# Substitutions in a nanobody against an SCP2 domain-containing protein

The target was an SCP2 domain-containing protein from the TACK group.

Target sequence: MCGSMGRVKEEFSKIVEAMNSIEEARKLLQGWDKVLQFEIEGEEPFYLKVEGGEAKLFDGKHEKPDLTFKGPEEVFYKMATGELDPTKAYMMRKYQIVGPLPEAIKFGRVLDAVRKAR

Starting nanobody, numbered sequentially along its chain: QVQLQESGGGLVQAGGSLRLSCAASGRTSSIEIMGWFRQAPGTEREFVAAIYREDGTTYYADSVKGRFTISIDKAKNTVYLQMNSLKPEDTAVYYCAAVAEIDDGNNYFYWGQGTQVTVSS

Co-folded model of the target and the binder:
Amino acid sequence: MCGSMGRVKEEFSKIVEAMNSIEEARKLLQGWDKVLQFEIEGEEPFYLKVEGGEAKLFDGKHEKPDLTFKGPEEVFYKMATGELDPTKAYMMRKYQIVGPLPEAIKFGRVLDAVRKAR
Amino acid sequence: QVQLQESGGGLVQAGGSLRLSCAASGRTSSIEIMGWFRQAPGTEREFVAAIYREDGTTYYADSVKGRFTISIDKAKNTVYLQMNSLKPEDTAVYYCAAVAEIDDGNNYFYWGQGTQVTVSS
């Protein structure tokens, strides 16, 4: 597979770096071992794995993700850059979440911690 | 499998207050999020507020922050929207919404029939 990175994954790589460096975000990752799959229309799929309090991005699809986020590239890009609130976007049905919402809410809190420190 | 019934709408003068209620029935234990949307004639339905049932975390549209408060009575499966400092632009049909997770891992949206709020100047 070619190693080119779509702009959504590129923004998520910056988010993951922040998740691993910002103390408030790191605290939320402790004991939260989860796989978050992203299936973005118009971009290659990627997933975020949280394990041992550390987050990493990987290309492709995981065999058993805990959560899957599906939707248009523009929506995910705007959410990643902070232009669009993920909870508002979800309630407006701009993207889908497959899997338990409490875990998605936890991820939202991690993203809030990142945004507050940026 | 979830039914929602709004109440509390009406006519109020600008600067006034109203409290909307939405009672949920049916498979209420599967509800994860409750919230409010509104729609004025000729516009798309827009998000107003949401509350996570388990921990009470709230989210608001920018246009209502500081004026509206969402709350939940988990025992009654009822969500409330306290609307203060109302403006004519708040005039709309207000819809209750619920998001519930069912046994297949999918999340489903449920809607009420709506309650009219009219704010006169």

All structures and binding outcomes here were computed rather than measured.

1. The binder was altered by V99I and F109I, and its predicted grip loosened greatly. In CDR3, Val99 and Phe109 had both rested against target Tyr90 and Met91. The variant could not be placed reliably on the target, so its contacts offered no explanation. The starting design remained the baseline.

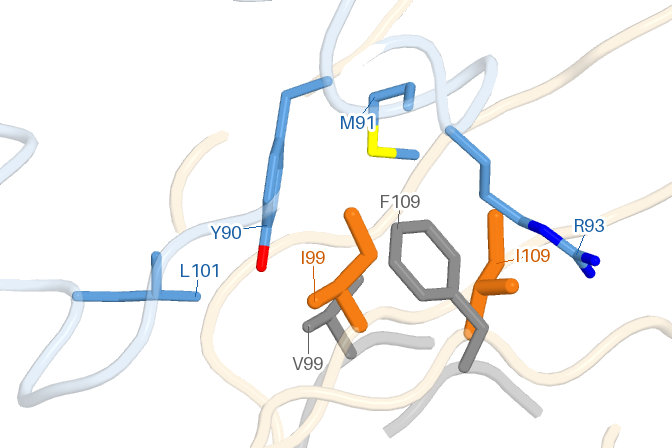
V99I and F109I near target Tyr90, Met91, Arg93 and Leu101, with old side chains gray, new ones orange and target residues blue. Here and below, any dashes link polar atoms that lie close in one sampled model; the text follows the consensus of the predictions, so the two can differ.

2. The E101Q and G105L variant was predicted to bind more tightly than the baseline. Gln101 stayed against target Pro100 and added a hydrogen bond to the backbone of target Leu101, while Leu105 kept glycine's backbone bond to target Gly99. A neutral amide may suit this uncharged patch better than a carboxylate, though neither substitution was tested alone. Both were carried forward.

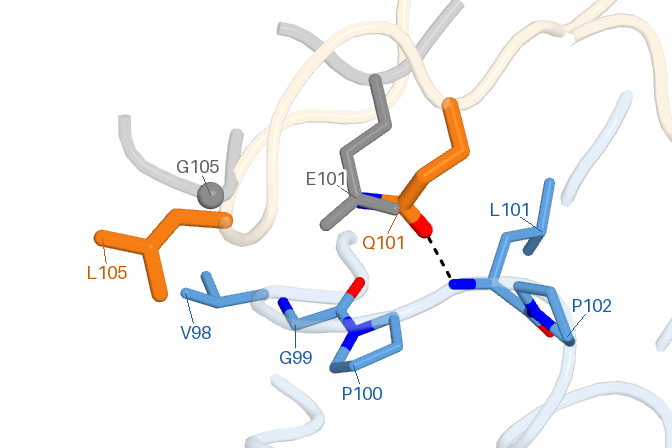
E101Q and G105L beside target Val98 through Pro102.

3. With I33F and N107L, the binder was expected to hold the target more loosely. Phe33 reached target Thr87, Leu101 and Ile105, but binder Tyr52 lost its hold on Thr87. Leu107 gave up asparagine's hydrogen bond to the target Ile97 backbone. Added nonpolar contact apparently did not repay the lost polar bonds.

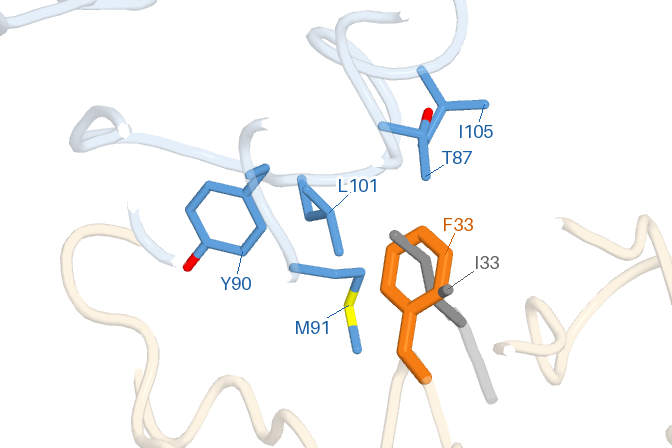
I33F among target Thr87, Met91, Leu101 and Ile105.

4. When D104N and F109Y were applied, modelled binding weakened sharply. Binder position 104 remained peripheral. Tyr109 hydrogen-bonded to the target Tyr90 backbone but lost phenylalanine's packing against target Tyr90 and Met91, suggesting that accommodating the hydroxyl displaced the ring.

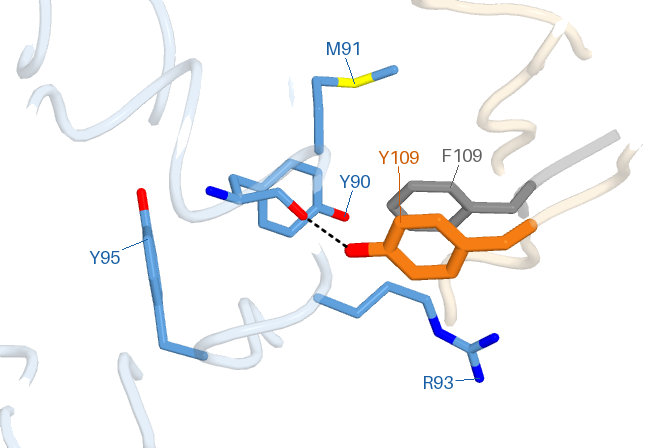
F109Y with target Tyr90, Met91 and Arg93.

5. What I33S and V99L did to predicted binding was reduce it severely. Ile33 and Val99 had both covered target Tyr90 and Met91. Serine offers less nonpolar surface and leucine needs more room, but with no dependable model of the complex, either explanation was conjecture.

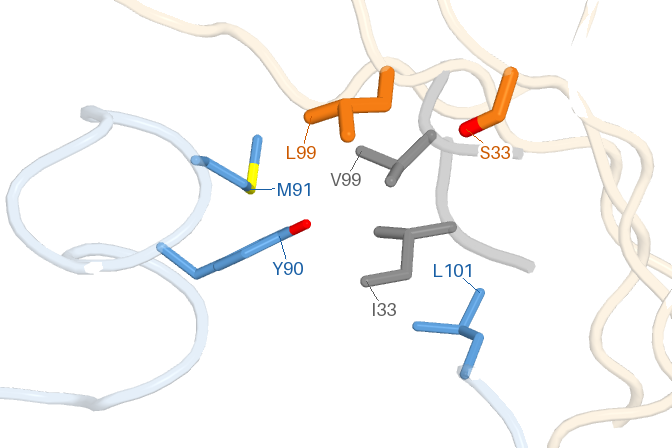
I33S and V99L near target Tyr90, Met91 and Leu101.

6. The binder received E32Y and N107H, which tightened its computed grip. Tyr32 met target Leu101 and Pro102, as glutamate had. His107 traded a hydrogen bond to the target Ile97 backbone for bonds to target Tyr90 and the Gly99 backbone, and lay against Tyr90, Ile97 and Leu101. A compact polar ring may suit a site offering both packing and hydrogen bonds. Both substitutions joined the baseline.

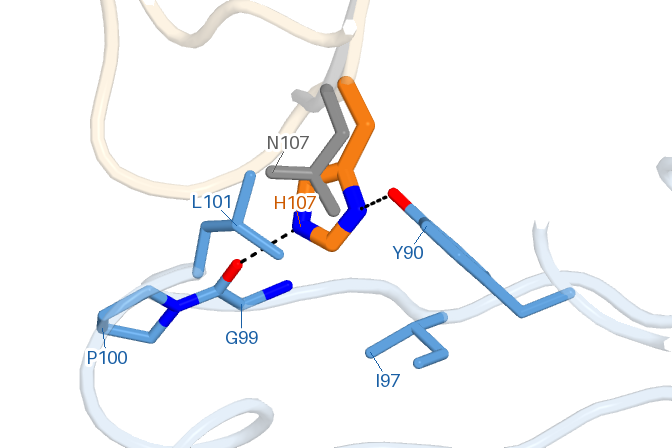
N107H among target Tyr90, Ile97, Gly99 and Leu101.

7. As for Y32S and Y52W, the variant was predicted to bind far more loosely. Trp52 gained packing and a hydrogen bond with target Thr87, but the small Ser32 no longer reached target Pro102. Binder Phe109 also left target Met91, and binder Tyr59 lost its bond to target Asp112. These scattered losses probably outweighed the local gain.

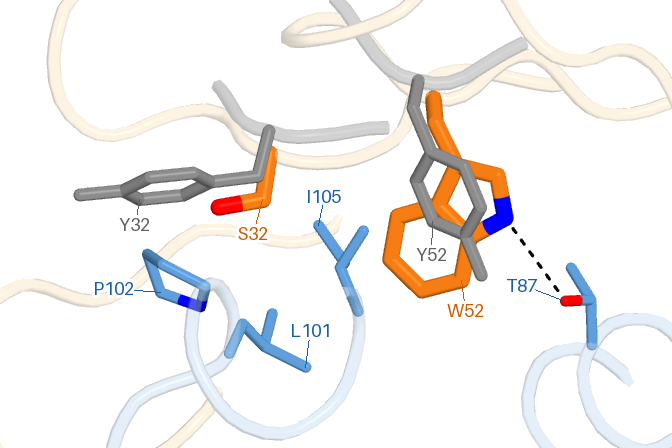
Y52W and Y32S with target Thr87, Leu101, Pro102 and Ile105.

8. Once I33T and F109L were introduced, expected binding became much weaker. Ile33 had touched target Met91, and Phe109 had spanned target Tyr90, Met91 and Arg93. Both replacements were smaller and may have covered this patch poorly, although no trustworthy bound arrangement emerged to confirm it.

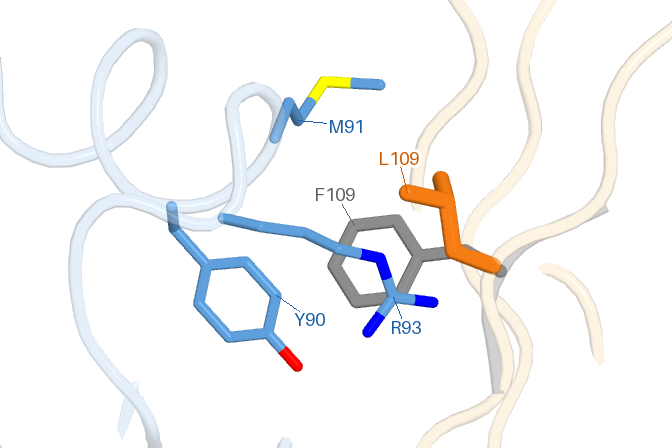
F109L beside target Tyr90, Met91 and Arg93.

9. The effect of Y52R and D104E was to reduce predicted binding. Arg52 formed a salt bridge with target Asp112, while Glu104 stayed at the margin. However, binder Asp55 lost its bridge to target Arg109, and binder Tyr59 its bond to Asp112, so the new charge pair seemed to come at the expense of existing interactions.

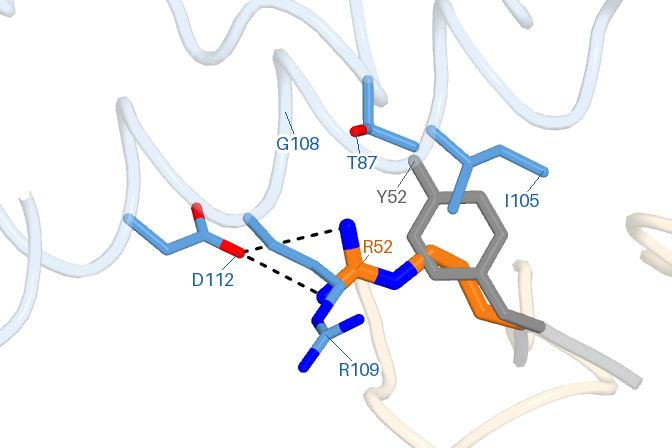
Y52R near target Ile105, Arg109 and Asp112.

10. The binder was changed by V99Y and D104G, and its modelled grip slackened greatly. Tyr99 hydrogen-bonded to the target Met91 backbone but lost valine's contact with target Tyr90. Binder Phe109 left Met91, and the backbone bond from binder Leu105 to target Gly99 disappeared. Tyrosine's bulk or glycine's flexibility could have disturbed CDR3.

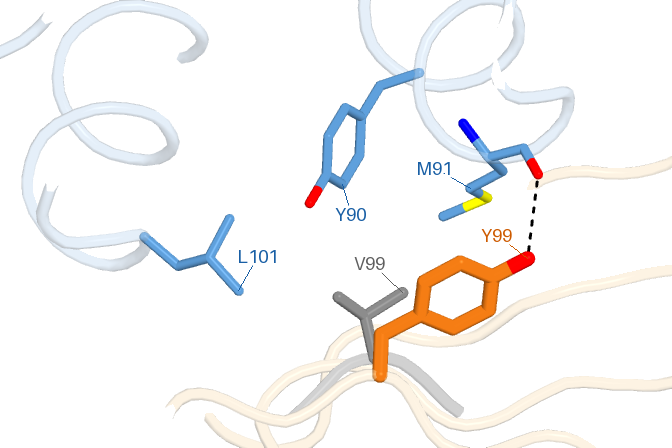
V99Y with target Tyr90, Met91 and Leu101.

11. The complex with the Q101E and H107N variant was computed to be much less tight than the baseline. Glu101 lost glutamine's hydrogen bonds to the target backbone at Gly99 and Leu101, and Asn107 lost histidine's contacts with target Tyr90 and Ile97. This double reversion supported the value of the pair without separating their contributions.

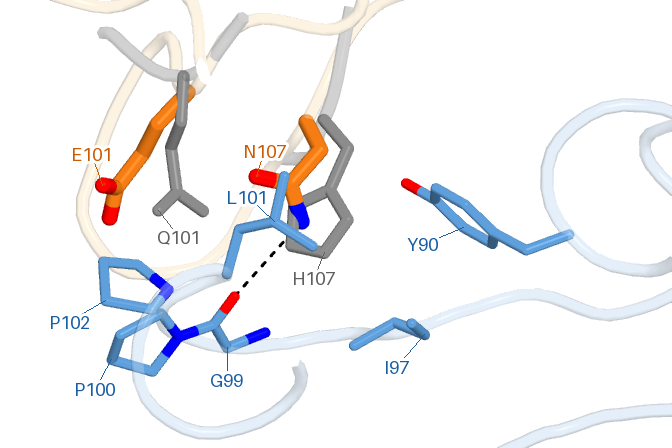
H107N and Q101E near target Tyr90, Ile97, Gly99 and Leu101.

12. With E54D and Y108Q, the binder was predicted to hold the target more tightly. Neither position touched the target consistently, before or after. Elsewhere, binder Tyr52 and Tyr59 regained packing with target Thr87 and Asp85, respectively, while binder His107 lost packing with target Tyr90. The contacts did not clearly explain the gain. Both substitutions were kept.

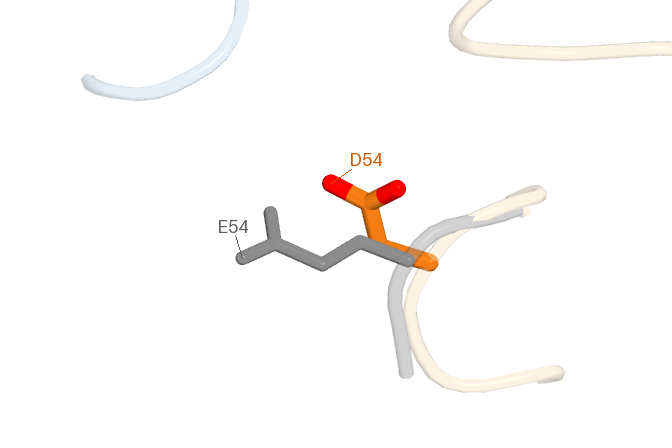
E54D, with no target residue close enough to draw.

13. When Y52L and Y59F were applied, computed binding strengthened. Leu52 only grazed target Thr87 and Ile105, Phe59 stayed against target Asp85 and Thr87, and both tyrosines' hydrogen bonds vanished. Meanwhile, binder Ala50 met target Met91, and target Lys88 gained a backbone hydrogen bond from binder Tyr60 and a salt bridge with binder Asp62. Smaller side chains may have let this face settle closer. The pair entered the baseline.

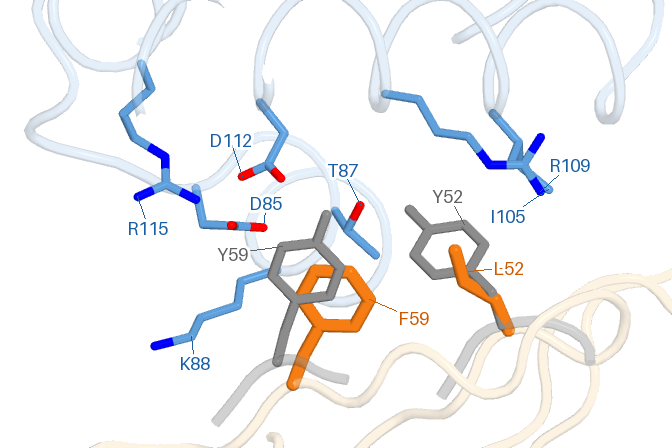
Y59F and Y52L with target Asp85, Thr87, Lys88, Ile105 and Asp112.

14. What A50I and F109Q did to expected binding was lower it steeply. Ile50 added contact with target Thr87, but binder Phe47 left target Met91 and the salt bridge to target Lys88 broke. Gln109 hydrogen-bonded to target Arg93 while abandoning Tyr90 and Met91. Crowding, loss of the aromatic ring, or both could have been responsible.

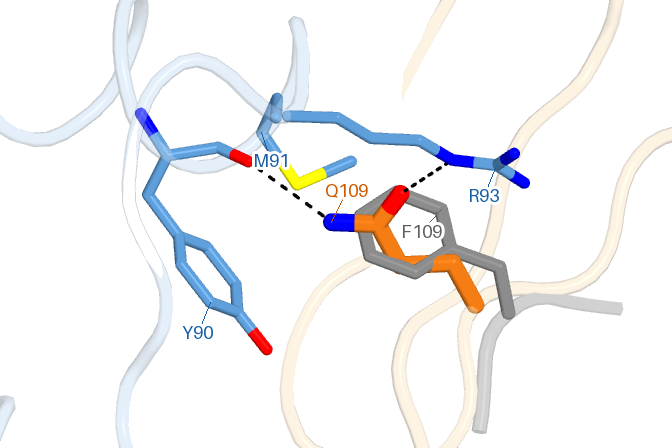
F109Q beside target Tyr90, Met91 and Arg93.

15. The binder was altered by L105D and F109N, which loosened its predicted grip. Asp105 preserved leucine's contacts with target Val98 and Gly99. The short, polar Asn109 lost target Tyr90 and Met91 and scarcely reached Arg93, making it the likelier cause, though the salt bridge to target Lys88 also disappeared.

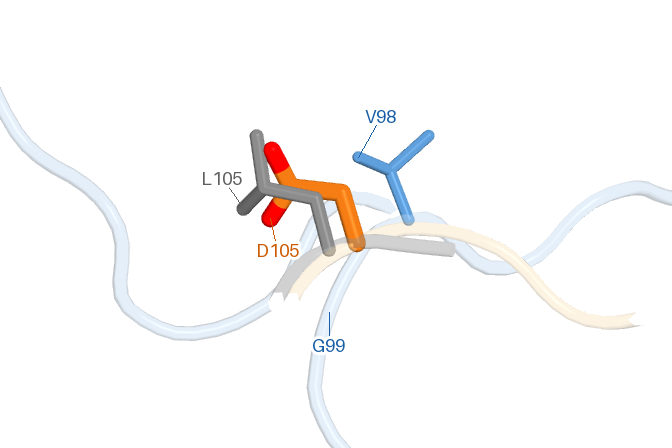
L105D next to target Val98 and Gly99.

16. The D104A and H107Y variant was modelled as binding far less tightly than the baseline. Ala104 remained marginal. Tyr107 touched target Pro100 and bonded to the target Leu101 backbone, but forfeited histidine's hydrogen bonds to target Tyr90 and Ile97. The longer side chain probably could not reproduce that geometry.

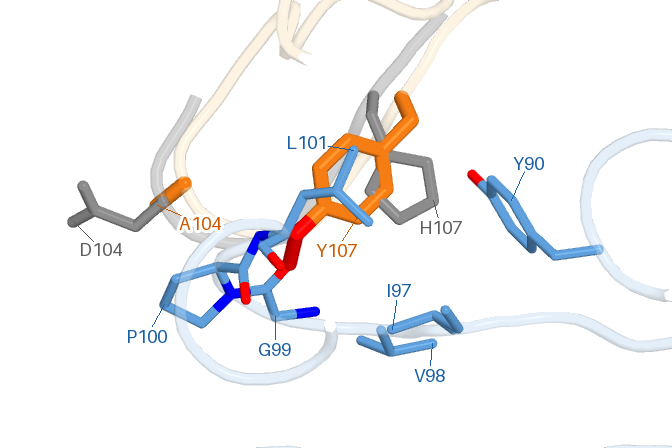
H107Y and D104A near target Tyr90, Ile97, Pro100 and Leu101.

17. As for D104Y and L105R, predicted binding was about the same as the baseline's. Tyr104 settled against target Pro100, and Arg105 retained contact with target Val98 and the backbone bond to target Gly99. That bond needs no side-chain atoms, which may explain its tolerance of such different residues. Neither substitution was adopted.

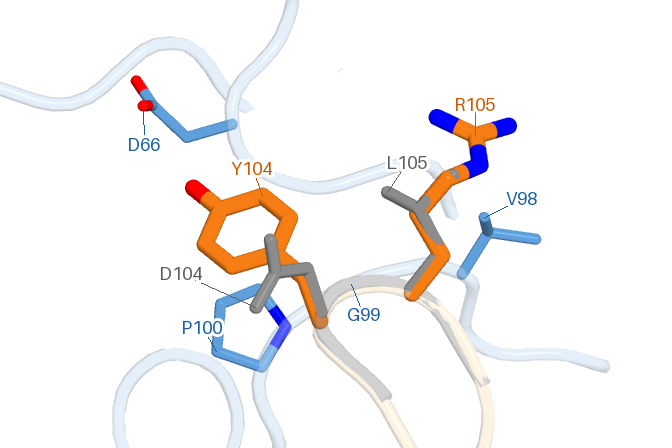
L105R and D104Y with target Val98, Gly99 and Pro100.

18. When I33L and L105I were applied, modelled binding weakened. Leu33 still met target Tyr90 and Met91. Ile105 kept the backbone bond but shifted its packing from target Val98 to Gly99. Altered branching may have mattered, though these small contact changes explained little. The baseline stood.

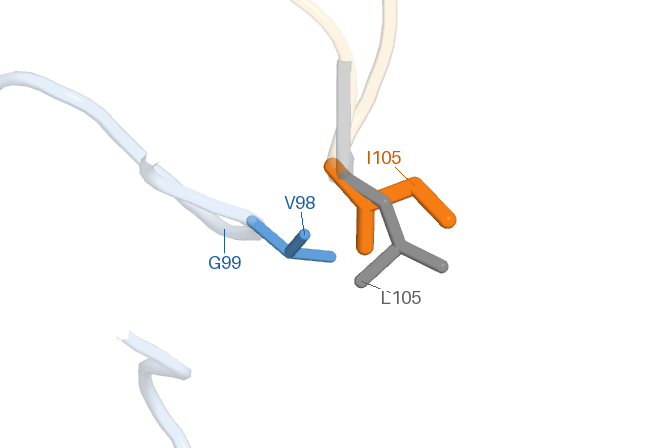
L105I next to target Val98 and Gly99.

The best design was variant 13, predicted to bind far better than the start. It carried E32Y, Y52L, E54D, Y59F, E101Q, G105L, N107H and Y108Q.

Final sequence: QVQLQESGGGLVQAGGSLRLSCAASGRTSSIYIMGWFRQAPGTEREFVAAILRDDGTTFYADSVKGRFTISIDKAKNTVYLQMNSLKPEDTAVYYCAAVAQIDDLNHQFYWGQGTQVTVSS

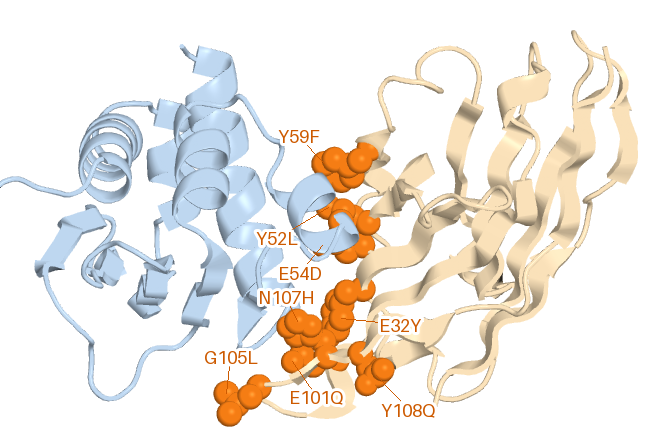
The final complex, with the target pale blue, the binder pale orange and side chains that differ from the start as orange spheres.

The predictions favored a binder that covered target Tyr90 and Met91 with closely fitted nonpolar side chains: Ile33, Val99 and Phe109, supported at Met91 by Phe37, Phe47 and Ala50. Along target Ile97 to Pro102, they favored hydrogen bonding by binder Gln101 and His107, a backbone bond from position 105, and Tyr32 against the nonpolar end of that stretch. Near target Thr87 and Lys88, they preferred binder Leu52 and Phe59 to two tyrosines, with Asp62 supplying a salt bridge.

Because substitutions came in pairs, these preferences remained inferences. The changes to avoid were those at binder positions 33, 99 and 109, where every variant lost predicted affinity, along with replacing His107 or trading the packing around target Tyr90 and Met91 for a new hydrogen bond.